Side-chain changes in a minibinder designed against THEP1

The target was the nucleoside-triphosphatase THEP1 from Methanopyrus kandleri.

Target sequence: MPHNVVLTGRPGIGKTTVCLKVRNVLEEEGYTVGGIYCPEIREGGRRIGFEIVDLTEGDRYLLAREGASGPRVGRYGVFVDNLERAAESIERAVKRTDVVIVDEVGPMELKSNAFVDAVRRAADAHTPAIFVVHERSRHPVVVDLREERPDVVRFRVTLSNRDELSDRILEHVLEWLEER

Starting binder sequence: MTIKEAIKKFSDEAYDRFSDKVDKDIKDPEKLDTFYFVLANGDDEDEFEELWENISEDTYKEFIKEYKKVIKR

Predicted structure:
Amino acid sequence: MPHNVVLTGRPGIGKTTVCLKVRNVLEEEGYTVGGIYCPEIREGGRRIGFEIVDLTEGDRYLLAREGASGPRVGRYGVFVDNLERAAESIERAVKRTDVVIVDEVGPMELKSNAFVDAVRRAADAHTPAIFVVHERSRHPVVVDLREERPDVVRFRVTLSNRDELSDRILEHVLEWLEER
Amino acid sequence: MTIKEAIKKFSDEAYDRFSDKVDKDIKDPEKLDTFYFVLANGDDEDEFEELWENISEDTYKEFIKEYKKVIKR
């Protein structure tokens, strides 16, 4: 029986919106949702970086910022130590919440081995999990989630389906939660 | 219209054609990840200039063809 959902889709198609809609419904149903998502930070209309938001505790801290030291993706330096903190949030969520969301397993997040390990362990655990993964990445953990694991239900978010996907995801996740 | 805004307006087919060409041009996984990150998130013309250096002229021409369709709408 699968226990993971994996979402792909091109940038800006609405993957985070789908995830947060699923979270809202699960919380209305009385389930707890943990994990992380990584929104952009803007200053005067210009994106200056990205932050990590812990979905359980609501803490916000930097993922990456333009001009920062650390491994670079584009003009942004990545705060690898903060990705270790994000990895801990994912691991706690696996143990302490009903459903885990990881949005996104992408090029910045992949700079941290601790983050990669936490994603792999979350996927291996029985706790229902939803991963947003990069559509084109060749990183082994992404390829495994997107293409290889048998314990995954996979959706590509498209213009034609994005308004309906949260309901389809919820059907799977609620079934898995009821079977525990 | 920014490049990232234009890309959001590509049809799924057009995006896939471009992306398949990029995937053939860029063999290094880190460079490929960086390419797609900058494509999605870049605001700066200089950032995009460096991006195009990593792909073939044929791939760049495919992008420009679709970009021109989008900005004319």

All structures and effects described here were predicted computationally and assessed at the binding interface; none was measured.

(1) Asp16→Glu and Glu47→Trp were made in the starting binder, the initial baseline. Asp16, in helix 2, had formed salt bridges with target Arg136 and Arg156, and Glu47, in helix 4, with target Arg75. According to the structural model, the pair decreased binding, and it was discarded. The binder could not be placed reliably, so neither change could be singled out.

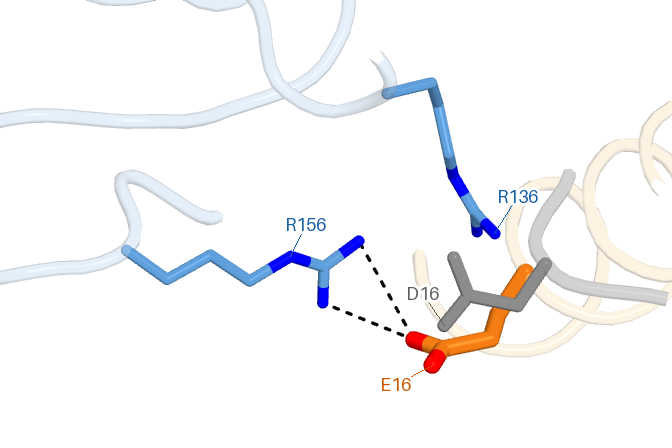
Binder Asp16→Glu beside target Arg136 and Arg156, with the old side chain gray, the new one orange and target residues blue. Throughout, dashed lines are the polar contacts of just the one model drawn; some don't hold up in repeat predictions, and the text doesn't count them.

(2) Asn41→Asp altered a helix 3 residue that had rested against target Arg47 and hydrogen-bonded to it. This binder was predicted to underperform the baseline and was set aside. Asp41 gained a salt bridge to target Arg47 and contact with Phe50, but lay near the like-charged target Glu40. That repulsion, or the loss of the bridge between binder Asp16 and target Arg136, may have outweighed the gains.

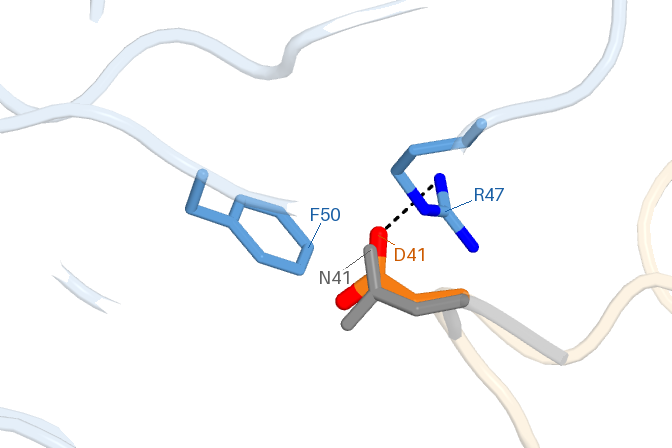
Binder Asn41→Asp with target Arg47 and Phe50.

(3) Asp16→Tyr replaced the carboxylate linking target Arg136 and Arg156 with a neutral aromatic group. The computed consequence for complex formation was a large loss, and Asp16 was retained. No dependable binding geometry emerged. Since the Glu16 variant had also fared poorly, this site may require both negative charge and a short side chain.

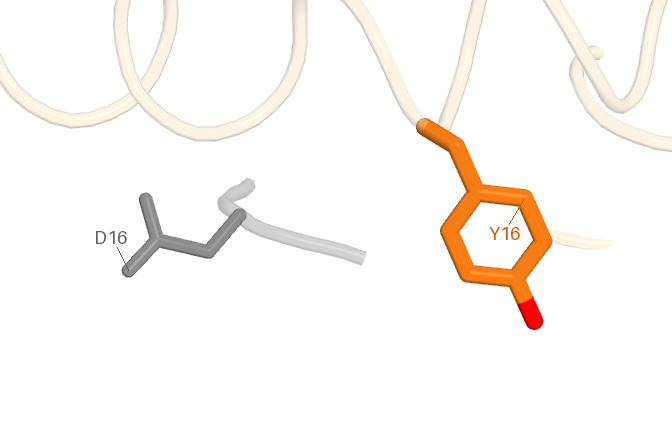
Binder Asp16→Tyr, with the previous binder superimposed on the new pose.

(4) Asp23→Glu lengthened a helix 2 residue that had a salt bridge to target Arg136 and a backbone hydrogen bond to Arg138. All told, the variant was expected to bind about as well as the baseline and was not adopted. Glu23 paired with both arginines, but the backbone hydrogen bonds from binder positions 23, 26 and 27 to target Arg138 disappeared, plausibly cancelling the benefit.

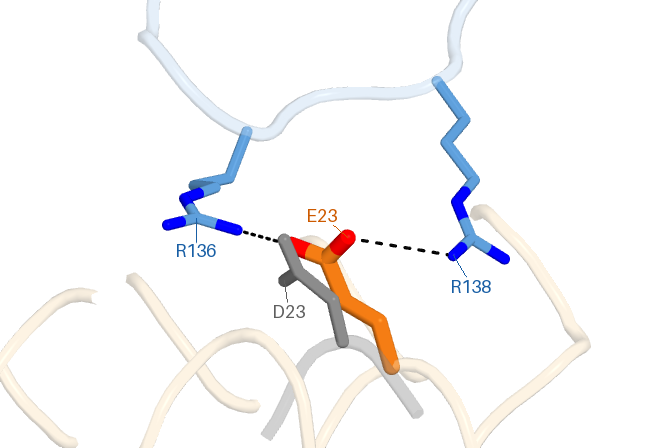
Binder Asp23→Glu with target Arg136 and Arg138.

(5) Tyr15→Phe was combined with Glu47→Trp. Tyr15, in helix 2, had lain against target Arg10 and Pro11, while Glu47 had paired with target Arg75. The calculation suggested essentially unchanged binding, so the baseline stood. Phe15 preserved the ring contacts, implying that the hydroxyl was dispensable. Trp47 made no lasting contact, but binder Asp46 took over the bridge to target Arg75, perhaps compensating.

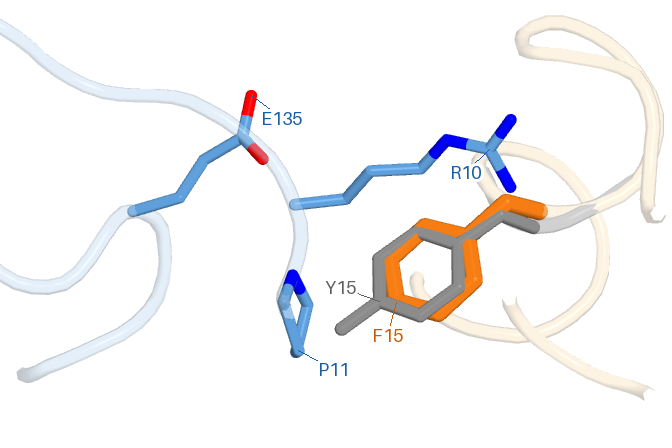
Binder Tyr15→Phe with target Arg10, Pro11 and Glu135.

(6) Ser19→Ala removed a hydroxyl from a helix 2 residue touching target Arg136. In the structural model, the change increased binding, and this variant became the baseline. Ala19 touched the same arginine, so the contacts did not explain the gain. Alanine's greater helix propensity, or the lower cost of burying a nonpolar group, may have contributed.

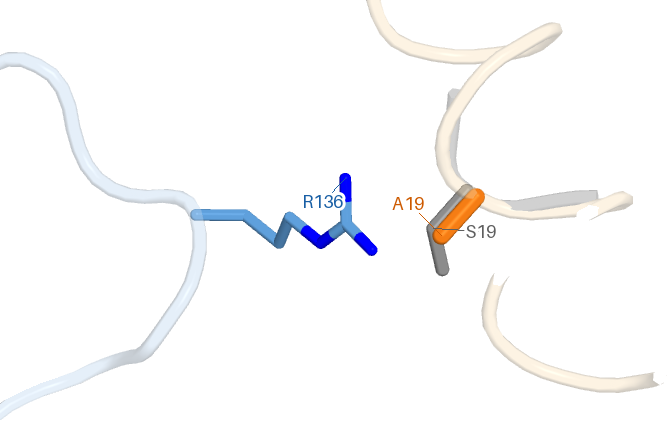
Binder Ser19→Ala with target Arg136.

(7) Asp12→Lys reversed the charge of a helix 2 residue salt-bridged to target Arg10. The resulting binder fell short of the baseline in predicted binding and was dropped. Lys12 lost that bridge and sat near the positive target Arg156, which no longer paired with binder Asp16. A new bridge from binder Asp44 to target Arg46 apparently could not offset this charge mismatch.

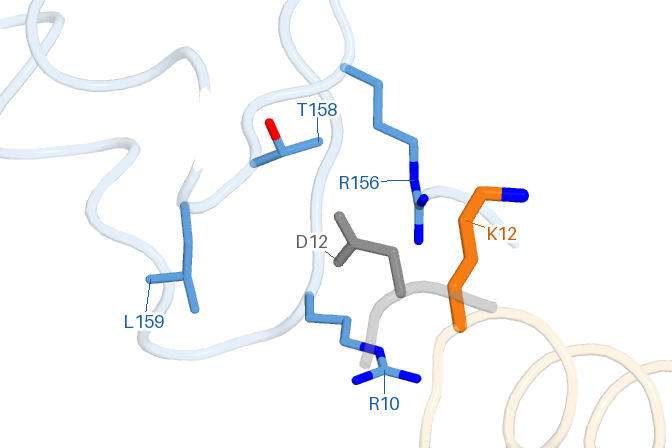
Binder Asp12→Lys with target Arg10, Arg156, Thr158 and Leu159.

(8) Val38→Tyr enlarged a helix 3 residue that had only grazed target Gly74. The modelled effect on association was a loss, and Val38 was kept. The tyrosine found no stable partner. Although some contacts appeared elsewhere, binder Asp33 lost its hydrogen bond to target Ser137 and binder Phe37 left target Pro107, suggesting that the added bulk disturbed the seating of the helix.

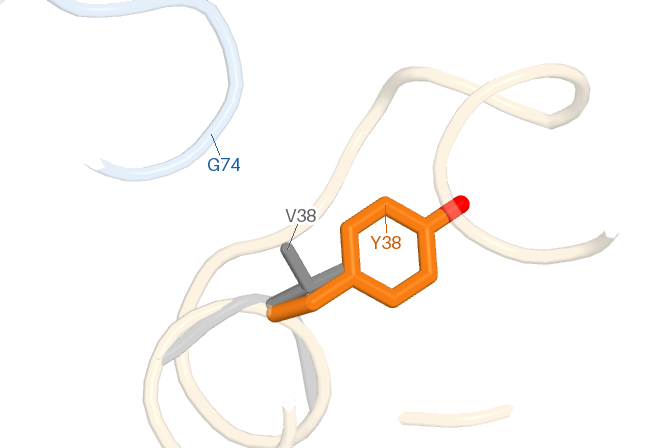
Binder Val38→Tyr with target Gly74.

(9) Thr34→Gln extended another helix 3 residue in marginal contact with target Gly74. Overall, the variant was predicted to bind more strongly, and Gln34 joined Ala19 in the baseline. The glutamine hydrogen-bonded to the backbone of target Arg72 and Gly74 and lay against Val73, while binder Phe37 also reached Gly74. The longer side chain probably spanned a gap to this target loop that threonine could not.

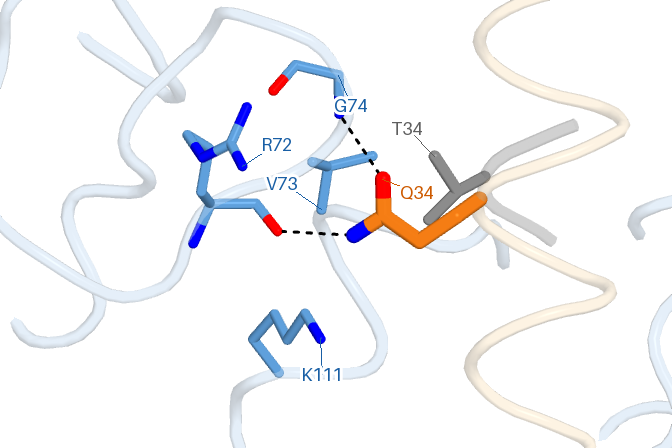
Binder Thr34→Gln with target Arg72, Val73, Gly74 and Lys111.

(10) Phe37→Ile replaced the helix 3 ring that had nestled among target Phe50, Val73, Gly74, Tyr76 and Met108. Evaluation of the model suggested poorer binding, and the change was rejected. Ile37 contacted target Val73, Pro107 and Met108 but no longer Phe50, Gly74 or Tyr76. The smaller, branched side chain seemed unable to fill the aromatic side of this hydrophobic patch.

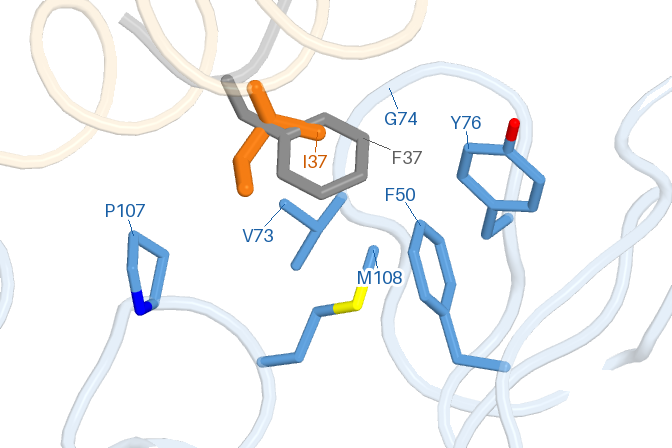
Binder Phe37→Ile with target Phe50, Val73, Gly74, Tyr76, Pro107 and Met108.

(11) Glu30→Asp and Gln34→Glu were made together in helix 3. Glu30 had paired with target Lys111, and Gln34 had bonded to the backbone of target Arg72 and Gly74. The model indicated decreased binding, and neither change was kept. Asp30 lost the salt bridge, probably through shorter reach. Glu34 still engaged target Val73 and Gly74 but not Arg72, consistent with losing the amide's hydrogen-bond donor. Their separate contributions remained unresolved.

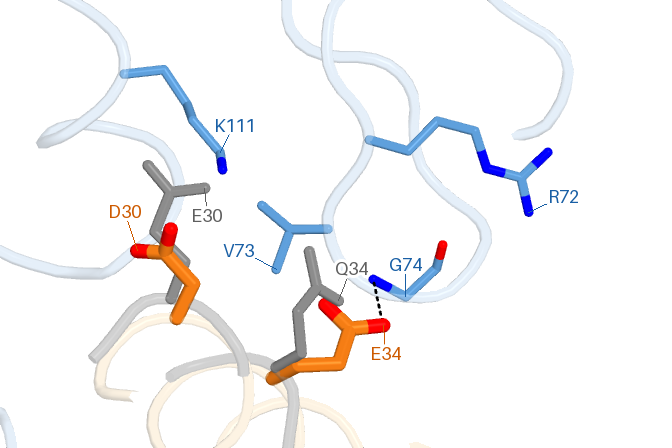
Binder Gln34→Glu and Glu30→Asp with target Arg72, Val73, Gly74 and Lys111.

(12) Pro29→Tyr altered a helix 3 residue that had lightly brushed target Arg138. This binder was computed to bind less well than the baseline, which was retained. Tyr29 leaned against that arginine, but the backbone hydrogen bonds to it from binder Asp23, Ile26 and Lys27 were lost. The ring may have displaced the arginine, or removing proline may have loosened the preceding binder loop.

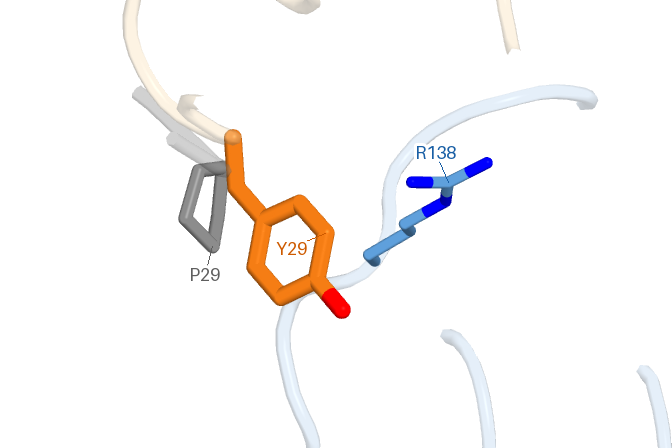
Binder Pro29→Tyr with target Arg138.

(13) Asn41→Asp recurred, now alongside Ala19 and Gln34, with Asn41 still hydrogen-bonded to target Arg47 beforehand. The predicted consequence for complex formation was no appreciable difference, and the baseline stayed. Asp41 again bridged to target Arg47, this time without the close approach to target Glu40 seen in variant 2. Its effect thus appeared to depend on context, though the added charge helped in neither setting.

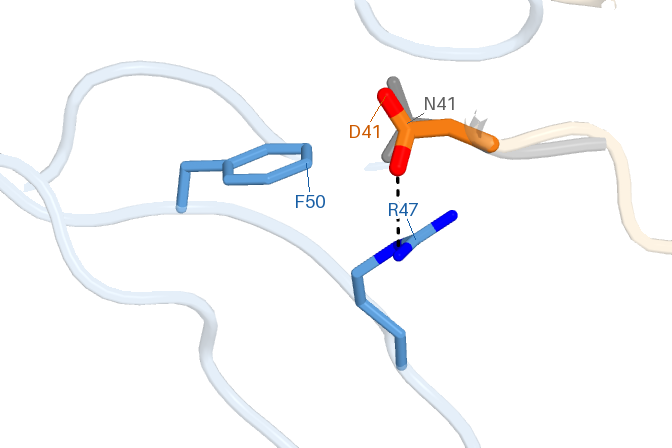
Binder Asn41→Asp beside target Arg47 and Phe50.

(14) Asp12→Lys was paired with Ala19→Gln, at positions that had bridged to target Arg10 and touched target Arg136, respectively. All told, the variant was expected to bind far more weakly and was discarded. Its placement was too uncertain to assign contacts. Lys12 alone had been less damaging on an earlier baseline, so crowding by Gln19 may have added to the penalty.

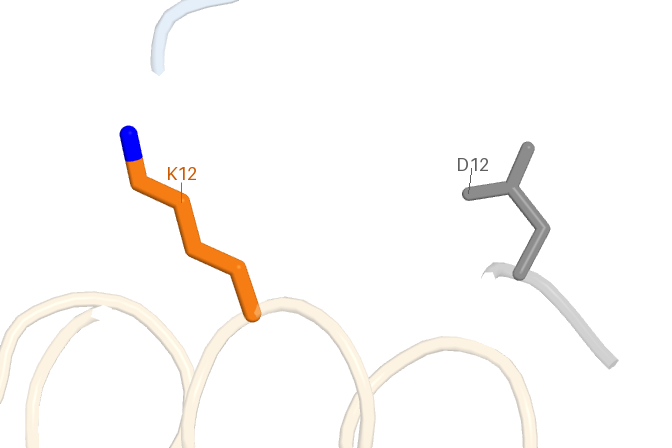
Binder Asp12→Lys, with the previous binder overlaid on the new pose.

(15) Asn41→Tyr was combined with Asp43→Glu. Asn41 had hydrogen-bonded to target Arg47, and Asp43, in the following loop, had paired with target Arg75. The calculation pointed to better binding, and both changes were adopted. Tyr41 kept the backbone hydrogen bond to target Arg47 and lay against both Arg47 and Phe50. Glu43 bridged to target Arg42 and Arg47, while binder Asp44 took over target Arg75. Broader packing and the rearranged salt bridges may both have helped, but neither change was tested alone.

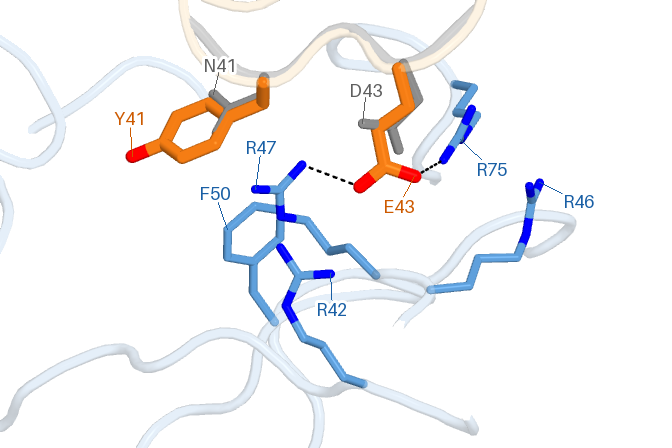
Binder Asn41→Tyr and Asp43→Glu with target Arg42, Arg46, Arg47, Phe50 and Arg75.

The best design was variant 15, carrying Ser19→Ala, Thr34→Gln, Asn41→Tyr and Asp43→Glu. Its predicted binding was far better than that of the starting binder, and its interface was modelled with confidence.

Final binder sequence: MTIKEAIKKFSDEAYDRFADKVDKDIKDPEKLDQFYFVLAYGEDEDEFEELWENISEDTYKEFIKEYKKVIKR

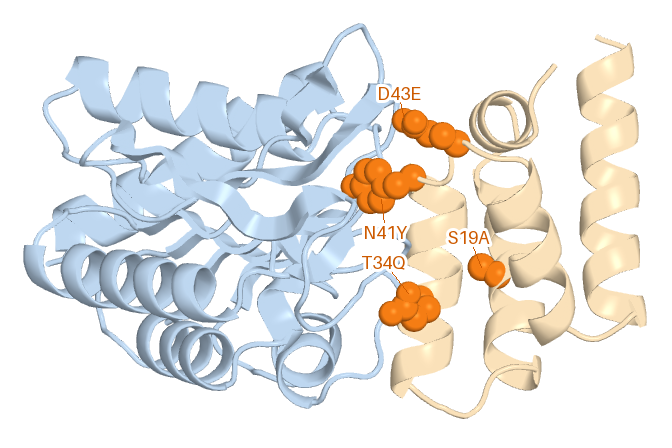
The whole final complex, with the target pale blue, the binder pale orange and side chains that differ from the start as orange spheres.

Against this arginine-rich surface, the predictions favored an acidic binder with well-placed aromatic rings. In helix 2, that meant Asp12 facing target Arg10, Asp16 between target Arg136 and Arg156, and Asp20, Asp23 and a small, nonpolar Ala19 around target Arg136. Either tyrosine or phenylalanine appeared acceptable at position 15.

In helix 3, they favored Phe37 on the target's hydrophobic patch and a long, neutral amide at position 34 to reach the backbone of target Arg72 and Gly74. Tyr41 and the loop residue Glu43 were favored as a pair around target Arg47, with binder Asp44 and Glu47 engaging target Arg75.

The predictions disfavored a positive charge at binder position 12, tyrosine at 16, 29 or 38, and isoleucine in place of Phe37. They also suggested preserving the backbone hydrogen bonds from binder positions 23, 26 and 27 to target Arg138, since trading these for new side-chain contacts brought no predicted gain.